# Side-chain changes in a minibinder against a bacterial cupin

The target is a bacterial cupin type-2 domain-containing protein.

Target sequence: MEIRRADSRPSSKGPDEYFTGSVRIDPLIEAPDPARVRASSVTFEPGARTAWHTHPLGQTLIVTAGRGWVQEWGGPKKEIGPGDVVWIPPGVKHWHGATSTTQMTHIAIQEAFEGKAVEWLEKVSDEEYDA

Starting binder sequence: SGMESAEELKRRLIAEGLTAAERKPLLQYNKGYAWRKEVREKLQRRLAAGSKSPDMLRRLIRAAEEYMAEIVEERAEAAEEAIRRKR

Predicted starting complex, target first:
Amino acid sequence: MEIRRADSRPSSKGPDEYFTGSVRIDPLIEAPDPARVRASSVTFEPGARTAWHTHPLGQTLIVTAGRGWVQEWGGPKKEIGPGDVVWIPPGVKHWHGATSTTQMTHIAIQEAFEGKAVEWLEKVSDEEYDA
Amino acid sequence: SGMESAEELKRRLIAEGLTAAERKPLLQYNKGYAWRKEVREKLQRRLAAGSKSPDMLRRLIRAAEEYMAEIVEERAEAAEEAIRRKR
């Protein structure tokens, strides 16, 4: 059994290639083989968001603070808040991030499949974000 | 019965007396459907090329097909409701 203490896990900045705006990533778990689970706590500053992306085995988001957006390709933008749980099915193109006026923090949980847990696509434009 | 094509649906909605404005939302290109179709085709190519996890690929293909079928059903239900309102 391993306890990953809150003060022992370094933060990183979400790479500009895959995120717009300021994003902090706090790793929670990257389970060793044969487990597949990967989880992080992700904090978005107002207006910050992911690129469009997919997860080969889906993704679970658990909002822990603030208010944010989630949208699947071809669907409406939906607001999410603390305690909300979002399930994004495998292969569904989507994005998520903070609202324009609030920070948002969520836990993101996904599984690796054949060594990959995410496929990054194009950035979410300001026009798409504001629609 | 087979799935009604977008062209077949358009002709039926015209025959039922729907205006162009009433038909437009029912005939719009569905980005979600198109993306799921692309995902299915990519998974089918991966399965055909060989995989260490062929059963998982078959499950993922089936899931994409189920999502595509749900979108088709939703459009069909919306079309039937629009026809009913016109009458």
């Amino acid at each position: 059994m391993e306890i990953r203490r809150a003060d022992s896990r370094p933060s990183s900045k979400g790479p500009d290639e895959y995120f717009t705006g300021s994003v902090r990533i706090d790793p929670l778990i990257e389970a060793p083989d044969p487990a597949r689970v990967r989880a992080s706590s992700v904090t978005f500053e107002p207006g910050a968001r992911t690129a469009w992306h997919t997860h080969p085995l889906g993704q679970t988001l658990i909002v822990t603070a603030g208010r944010g957006w989630v949208q699947e390709w071809g669907g409406p933008k939906k607001e999410i808040g603390p305690g909300d749980v979002v399930w994004i099915p495998p292969g569904v193109k989507h994005w998520h991030g903070a609202t324009s006026t609030t920070q948002m923090t969520h836990i993101a949980i996904q599984e690796a499949f054949e060594g990959k847990a995410v496929e990054w696509l194009e950035k979410v434009s300001d026009e798409e974000y504001d629609a | 019965s087979g799935m009604e094509s977008a062209e077949e649906l358009k002709r039926r909605l015209i025959a039922e007396g729907l205006t162009a404005a009433e038909r437009k939302p029912l005939l719009q290109y569905n980005k979600g459907y198109a993306w799921r179709k692309e995902v299915r085709e990519k998974l089918q190519r991966r399965l055909a090329a060989g995989s260490k996890s062929p059963d998982m690929l078959r499950r993922l293909i089936r899931a994409a097909e189920e999502y595509m079928a749900e979108i088709v059903e939703e459009r069909a239900e919306a079309a039937e409701e629009a026809i009913r309102r016109k009458r």

All structures and binding outcomes here are computational predictions, not measurements.

## The binder's second and third helices and connecting loop

Step 1 changes binder serine 51 to glutamate and methionine 56 to isoleucine. Ser51, in a loop, grazes target Glu114, while Met56, on the third helix, rests against target Leu57 and Phe113. Predicted affinity is far lower than for the incumbent, the best design so far and here the starting one. No reliable pose emerges. Charge repulsion or a poorly fitting branched side chain could be responsible, but the effects cannot be separated.

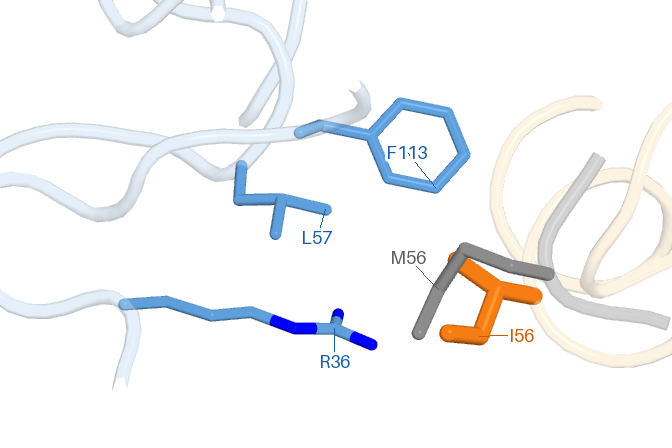
Methionine 56 to isoleucine near target Arg36, Leu57 and Phe113, with the old side chain gray, the new one orange and target residues blue. Each close-up shows one of several predicted models, with close polar atoms joined by dashes; the description keeps to bonds found in a majority of the models.

Step 2 changes lysine 31 to methionine on the binder's second helix, where the lysine lies against target Trp73 and Gly74. Predicted affinity falls sharply, and the binder cannot be placed with confidence. Methionine has a similar reach, which suggests that the charged tip matters, although no salt bridge accounts for this.

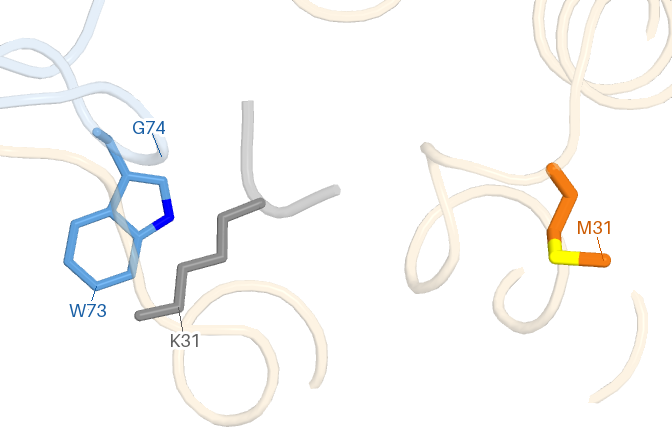
Lysine 31 to methionine, overlaid on the earlier pose beside target Trp73 and Gly74.

In step 3, the change is leucine 60 to glutamate, at a third-helix position that contacts target Leu57 and Pro90. The variant has much lower predicted affinity and no dependable pose. Burying a carboxylate against these nonpolar residues is probably costly.

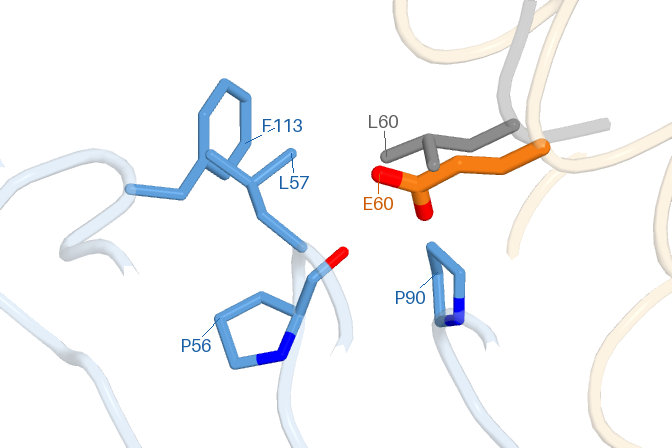
Leucine 60 to glutamate among target Pro56, Leu57, Pro90 and Phe113.

Step 4 changes binder serine 51 to histidine, at the loop position that brushes target Glu114. Predicted affinity is far lower, and the pose is uncertain. So light a contact explains little, but the loop may need a small residue here, which would also fit step 1.

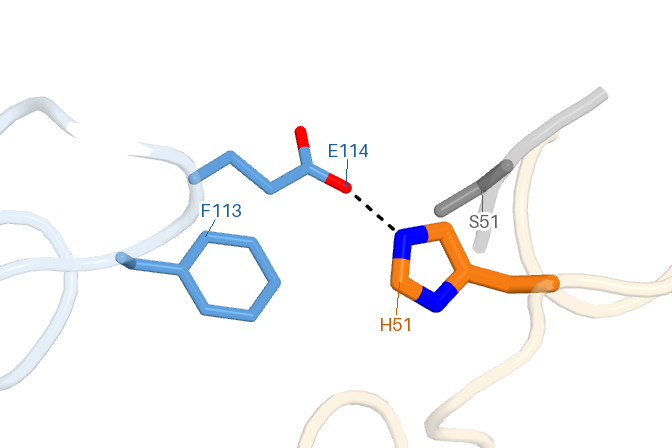
Serine 51 to histidine near target Phe113 and Glu114.

Step 5 changes lysine 42 to isoleucine on the second helix, where the lysine forms a salt bridge with target Glu119. A large drop in predicted affinity follows, with no credible pose. Isoleucine cannot pair with an acid, and its branched side chain may also suit the helix less well.

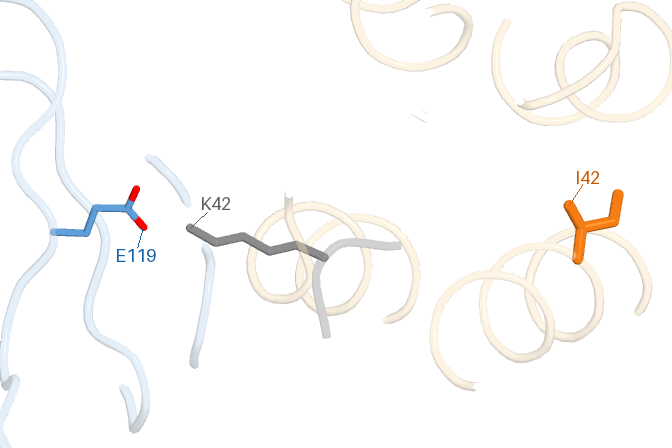
Lysine 42 to isoleucine, overlaid on the earlier pose near target Glu119.

## The binder's outer loop and helical face

Step 6 changes threonine 19 to serine, in a binder loop with no lasting target contact. Predicted affinity is higher, and this variant becomes the incumbent. Ser19 also stays clear of the target. Elsewhere, binder Gln28 gains contact with target Gly74 and binder Tyr67 with target Pro90, while binder Lys31 leaves target Gly74 and binder Met56 leaves target Leu57. The effect is presumably indirect, and these shifts offer no clear explanation.

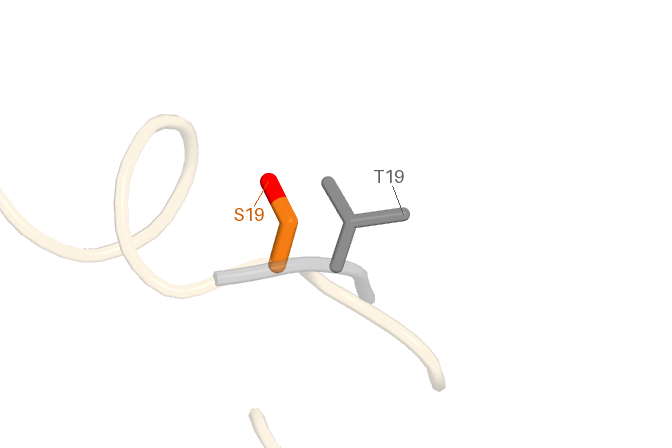
Threonine 19 to serine, with the old binder overlaid on the new pose and no target residue close enough to draw.

Step 7 changes tyrosine 67 to leucine on the third helix, where the ring lies against target Pro89 and Pro90. Predicted affinity is much lower. Leu67 reaches only Pro89, binder Arg46 loses its salt bridge to target Glu114, and binder Leu60 separates from target Leu57. Aromatic rings stack well on proline, so the tyrosine may help seat the wider interface.

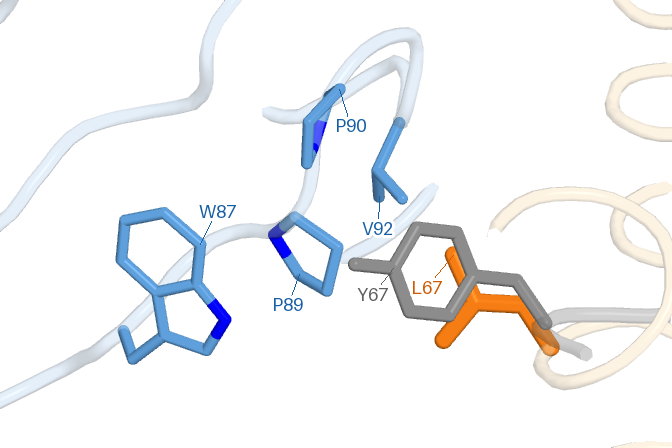
Tyrosine 67 to leucine near target Trp87, Pro89, Pro90 and Val92.

Step 8 combines tyrosine 29 to aspartate with methionine 56 to tryptophan. Binder Tyr29 skims target Gly74 from the second helix, and Met56 contacts target Phe113. The pair gives far lower predicted affinity and no trustworthy pose. Tryptophan may be too bulky, or aspartate may disturb the helix, and neither is tested alone.

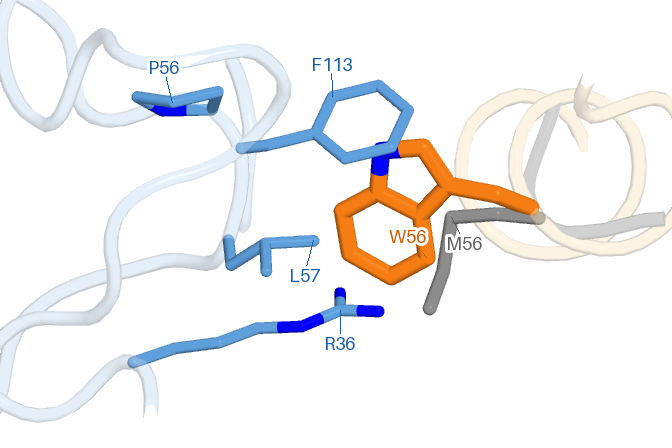
Methionine 56 to tryptophan, overlaid on the earlier pose near target Arg36, Pro56, Leu57 and Phe113.

Step 9 changes binder arginine 36 to tyrosine, at a second-helix position that forms a salt bridge with target Glu72. Predicted affinity is essentially unchanged, so the incumbent stays. Tyr36 hydrogen-bonds to the backbone of target Pro90 and touches Val92. Binder Tyr67 leaves Pro90 for Val92 and a hydrogen bond to Glu72, while binder Val39 loses target Gly91. The gains and losses appear to cancel.

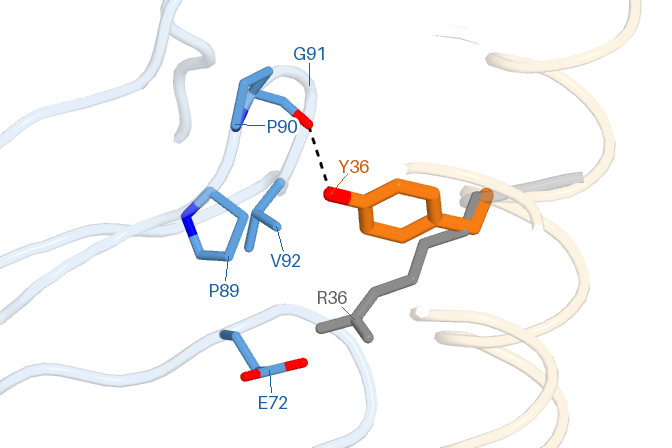
Arginine 36 to tyrosine near target Glu72, Pro90, Gly91 and Val92.

## The patch around target Phe113

Step 10 changes binder methionine 56 to leucine, at the position resting on target Phe113. Predicted affinity drops steeply, and no convincing pose is found. Both residues are hydrophobic and similar in size, so this particular design may depend on methionine's flexibility.

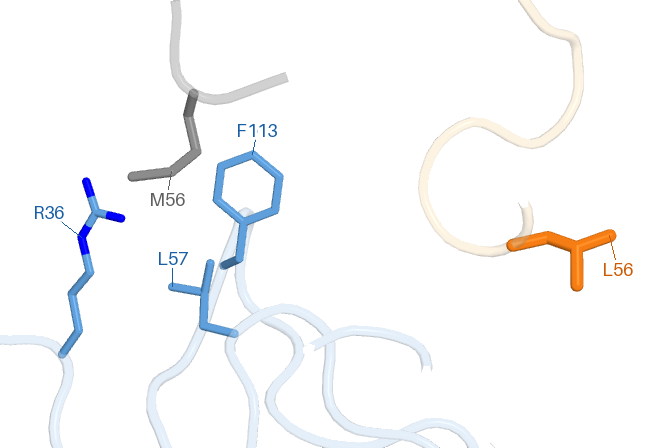
Methionine 56 to leucine, overlaid on the earlier pose near target Arg36, Leu57 and Phe113.

Step 11 changes the same Phe113 contact, methionine 56, to tyrosine. Again predicted affinity is far lower and the binder's placement is unreliable. A rigid aromatic ring may not fit here, consistent with the tryptophan variant in step 8.

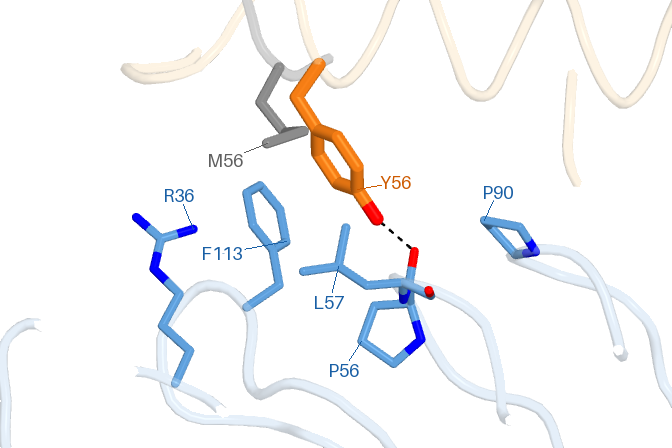
Methionine 56 to tyrosine near target Pro56, Leu57, Pro90 and Phe113.

## The surface around target Glu72 and Val92

Step 12 changes glycine 32 to histidine on the binder's second helix, where glycine makes only glancing contact with target Trp73 and Gly74. Predicted affinity is lower. His32 hydrogen-bonds to target Glu72 and lies against it and Gly74. Binder Trp35 gains contact with target Trp73, Lys42 regains its bridge to target Glu119 and Met56 returns to target Leu57, while binder Tyr67 loses target Pro90. The mostly favorable contact shifts do not explain the decline.

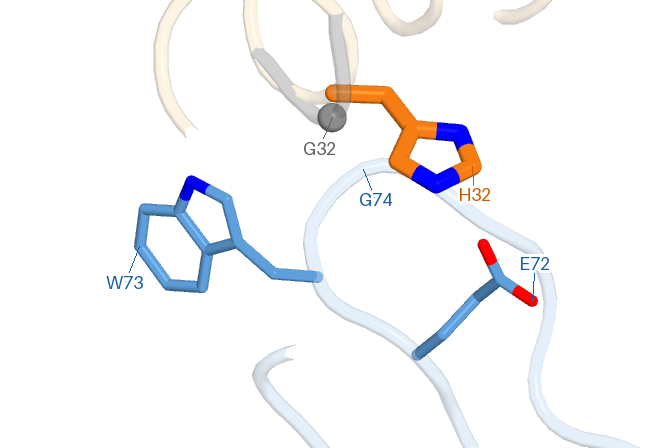
Glycine 32 to histidine beside target Glu72, Trp73 and Gly74.

Step 13 changes glycine 32 to arginine, at the same spot bordering target Trp73 and Gly74. This variant has higher predicted affinity and becomes the incumbent. Arg32 lies along target Glu72 and Gly74 and takes over the Glu72 salt bridge from binder Arg36. That arginine now touches target Val92 and hydrogen-bonds to the backbone of Pro90 and Gly91, while binder Tyr67 loses both prolines. A long, positively charged side chain probably suits Glu72 better than histidine's short, mostly neutral one.

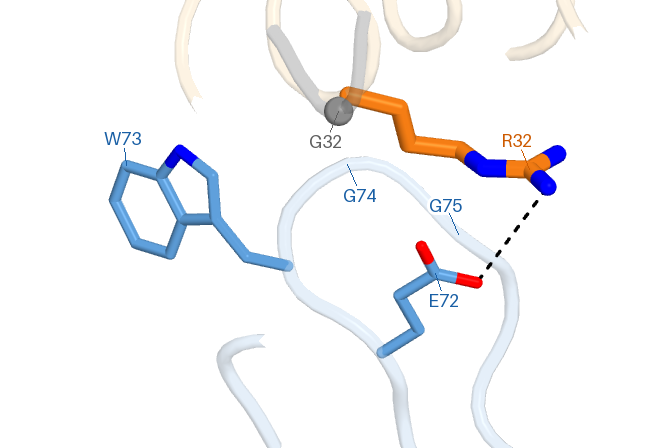
Glycine 32 to arginine beside target Glu72, Trp73, Gly74 and Gly75.

Step 14 pairs arginine 36 to methionine with methionine 56 to leucine. Binder Arg36 holds the backbone of target Pro90 and Gly91 and contacts Val92, while Met56 rests on target Phe113. Predicted affinity is higher, and both changes pass into the new incumbent. Met36 keeps the Val92 contact without the hydrogen bonds, Leu56 reaches target Leu57 as well as Phe113, and binder Tyr67 recovers target Pro89. With Arg32 serving Glu72, a nonpolar residue may suffice at position 36. Neither change can be credited alone, and the contrast with step 10 suggests that Leu56 depends on the residues at 32, 36 or both.

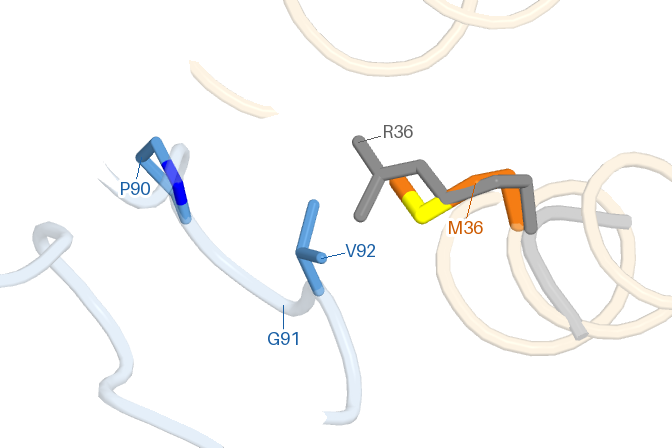
Arginine 36 to methionine near target Pro90, Gly91 and Val92.

Step 15 changes tyrosine 29 to isoleucine and tyrosine 67 to aspartate. Binder Tyr29 grazes target Gly74, whereas Tyr67 now hydrogen-bonds to target Glu72 and lies against it, Pro89 and Val92. The result is lower predicted affinity. Ile29 still grazes Gly74, but Asp67 retains only a faint contact with Pro89. Losing the ring and placing an acid near Glu72 is a plausible cause, in line with step 7, though Ile29 may contribute.

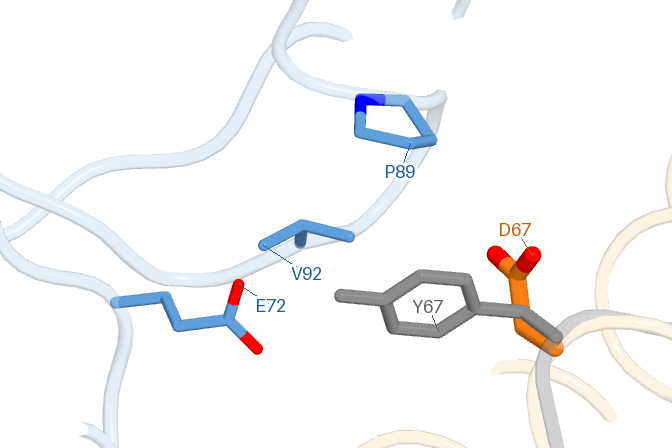
Tyrosine 67 to aspartate near target Glu72, Pro89 and Val92.

## The edges of the interface

Step 16 changes serine 53 to tyrosine, in the binder loop touching target Phe113. Predicted affinity holds about level, and the incumbent is kept. Tyr53 contacts target Glu114 as well as Phe113, but the extra surface may be too exposed to matter.

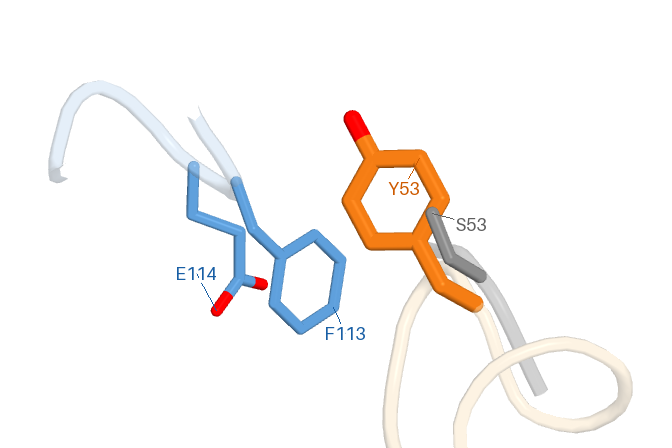
Serine 53 to tyrosine beside target Phe113 and Glu114.

Step 17 changes glutamine 28 to leucine on the second helix, where glutamine leans on target Gly74. Predicted affinity is about the same, so the change is not adopted. Leu28 makes the same contact, suggesting that the amide contributes little.

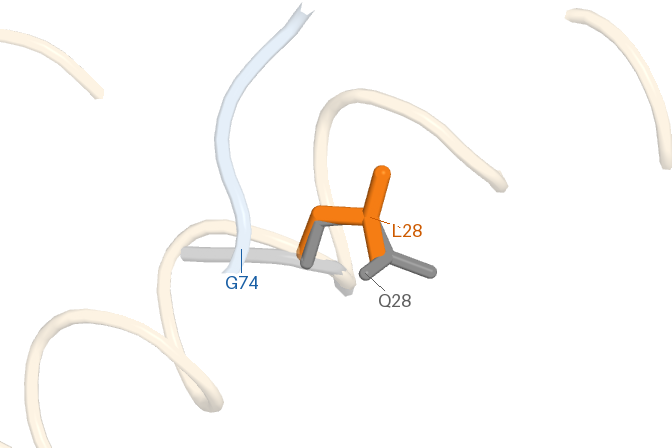
Glutamine 28 to leucine beside target Gly74.

## The whole interface

The best design is the incumbent from step 14, carrying threonine 19 to serine, glycine 32 to arginine, arginine 36 to methionine and methionine 56 to leucine. Its predicted affinity is far higher than that of the starting binder, and its interface is modelled with confidence.

Final binder sequence: SGMESAEELKRRLIAEGLSAAERKPLLQYNKRYAWMKEVREKLQRRLAAGSKSPDLLRRLIRAAEEYMAEIVEERAEAAEEAIRRKR

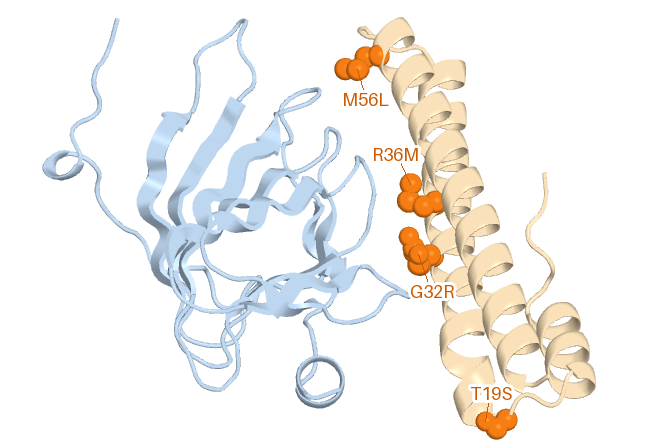
The final complex, with the target pale blue, the binder pale orange and side chains that differ from the start as orange spheres.

The predictions favor a nonpolar contact surface supported by positive charges. On the binder's second helix, Arg32 pairs with target Glu72 and Arg46 with target Glu114, while Met36 covers target Val92 and Val39 meets target Gly91. Binder Trp35, never varied, lies against target Thr54, Trp73, Lys93 and Leu121 and hydrogen-bonds to the Gly91 backbone. Lysine is favored at binder positions 31 and 42, although the latter's salt bridge does not persist.

On the third helix, the predictions favor aliphatic side chains at binder positions 56, 57 and 60, covering target Leu57, Pro90 and Phe113. Position 56 accepts methionine or, alongside Arg32 and Met36, leucine. Tyrosine is preferred at 67, where it spans target Glu72, Pro89 and Val92. Serine is favored at 19 for unclear reasons, and positions 28 and 53 tolerate the alternatives tried.

The predictions disfavor an acid at binder position 60, aromatic bulk at 56, larger residues at 51, histidine at 32, nonpolar replacements for Lys31 or Lys42, and loss of the ring at 67.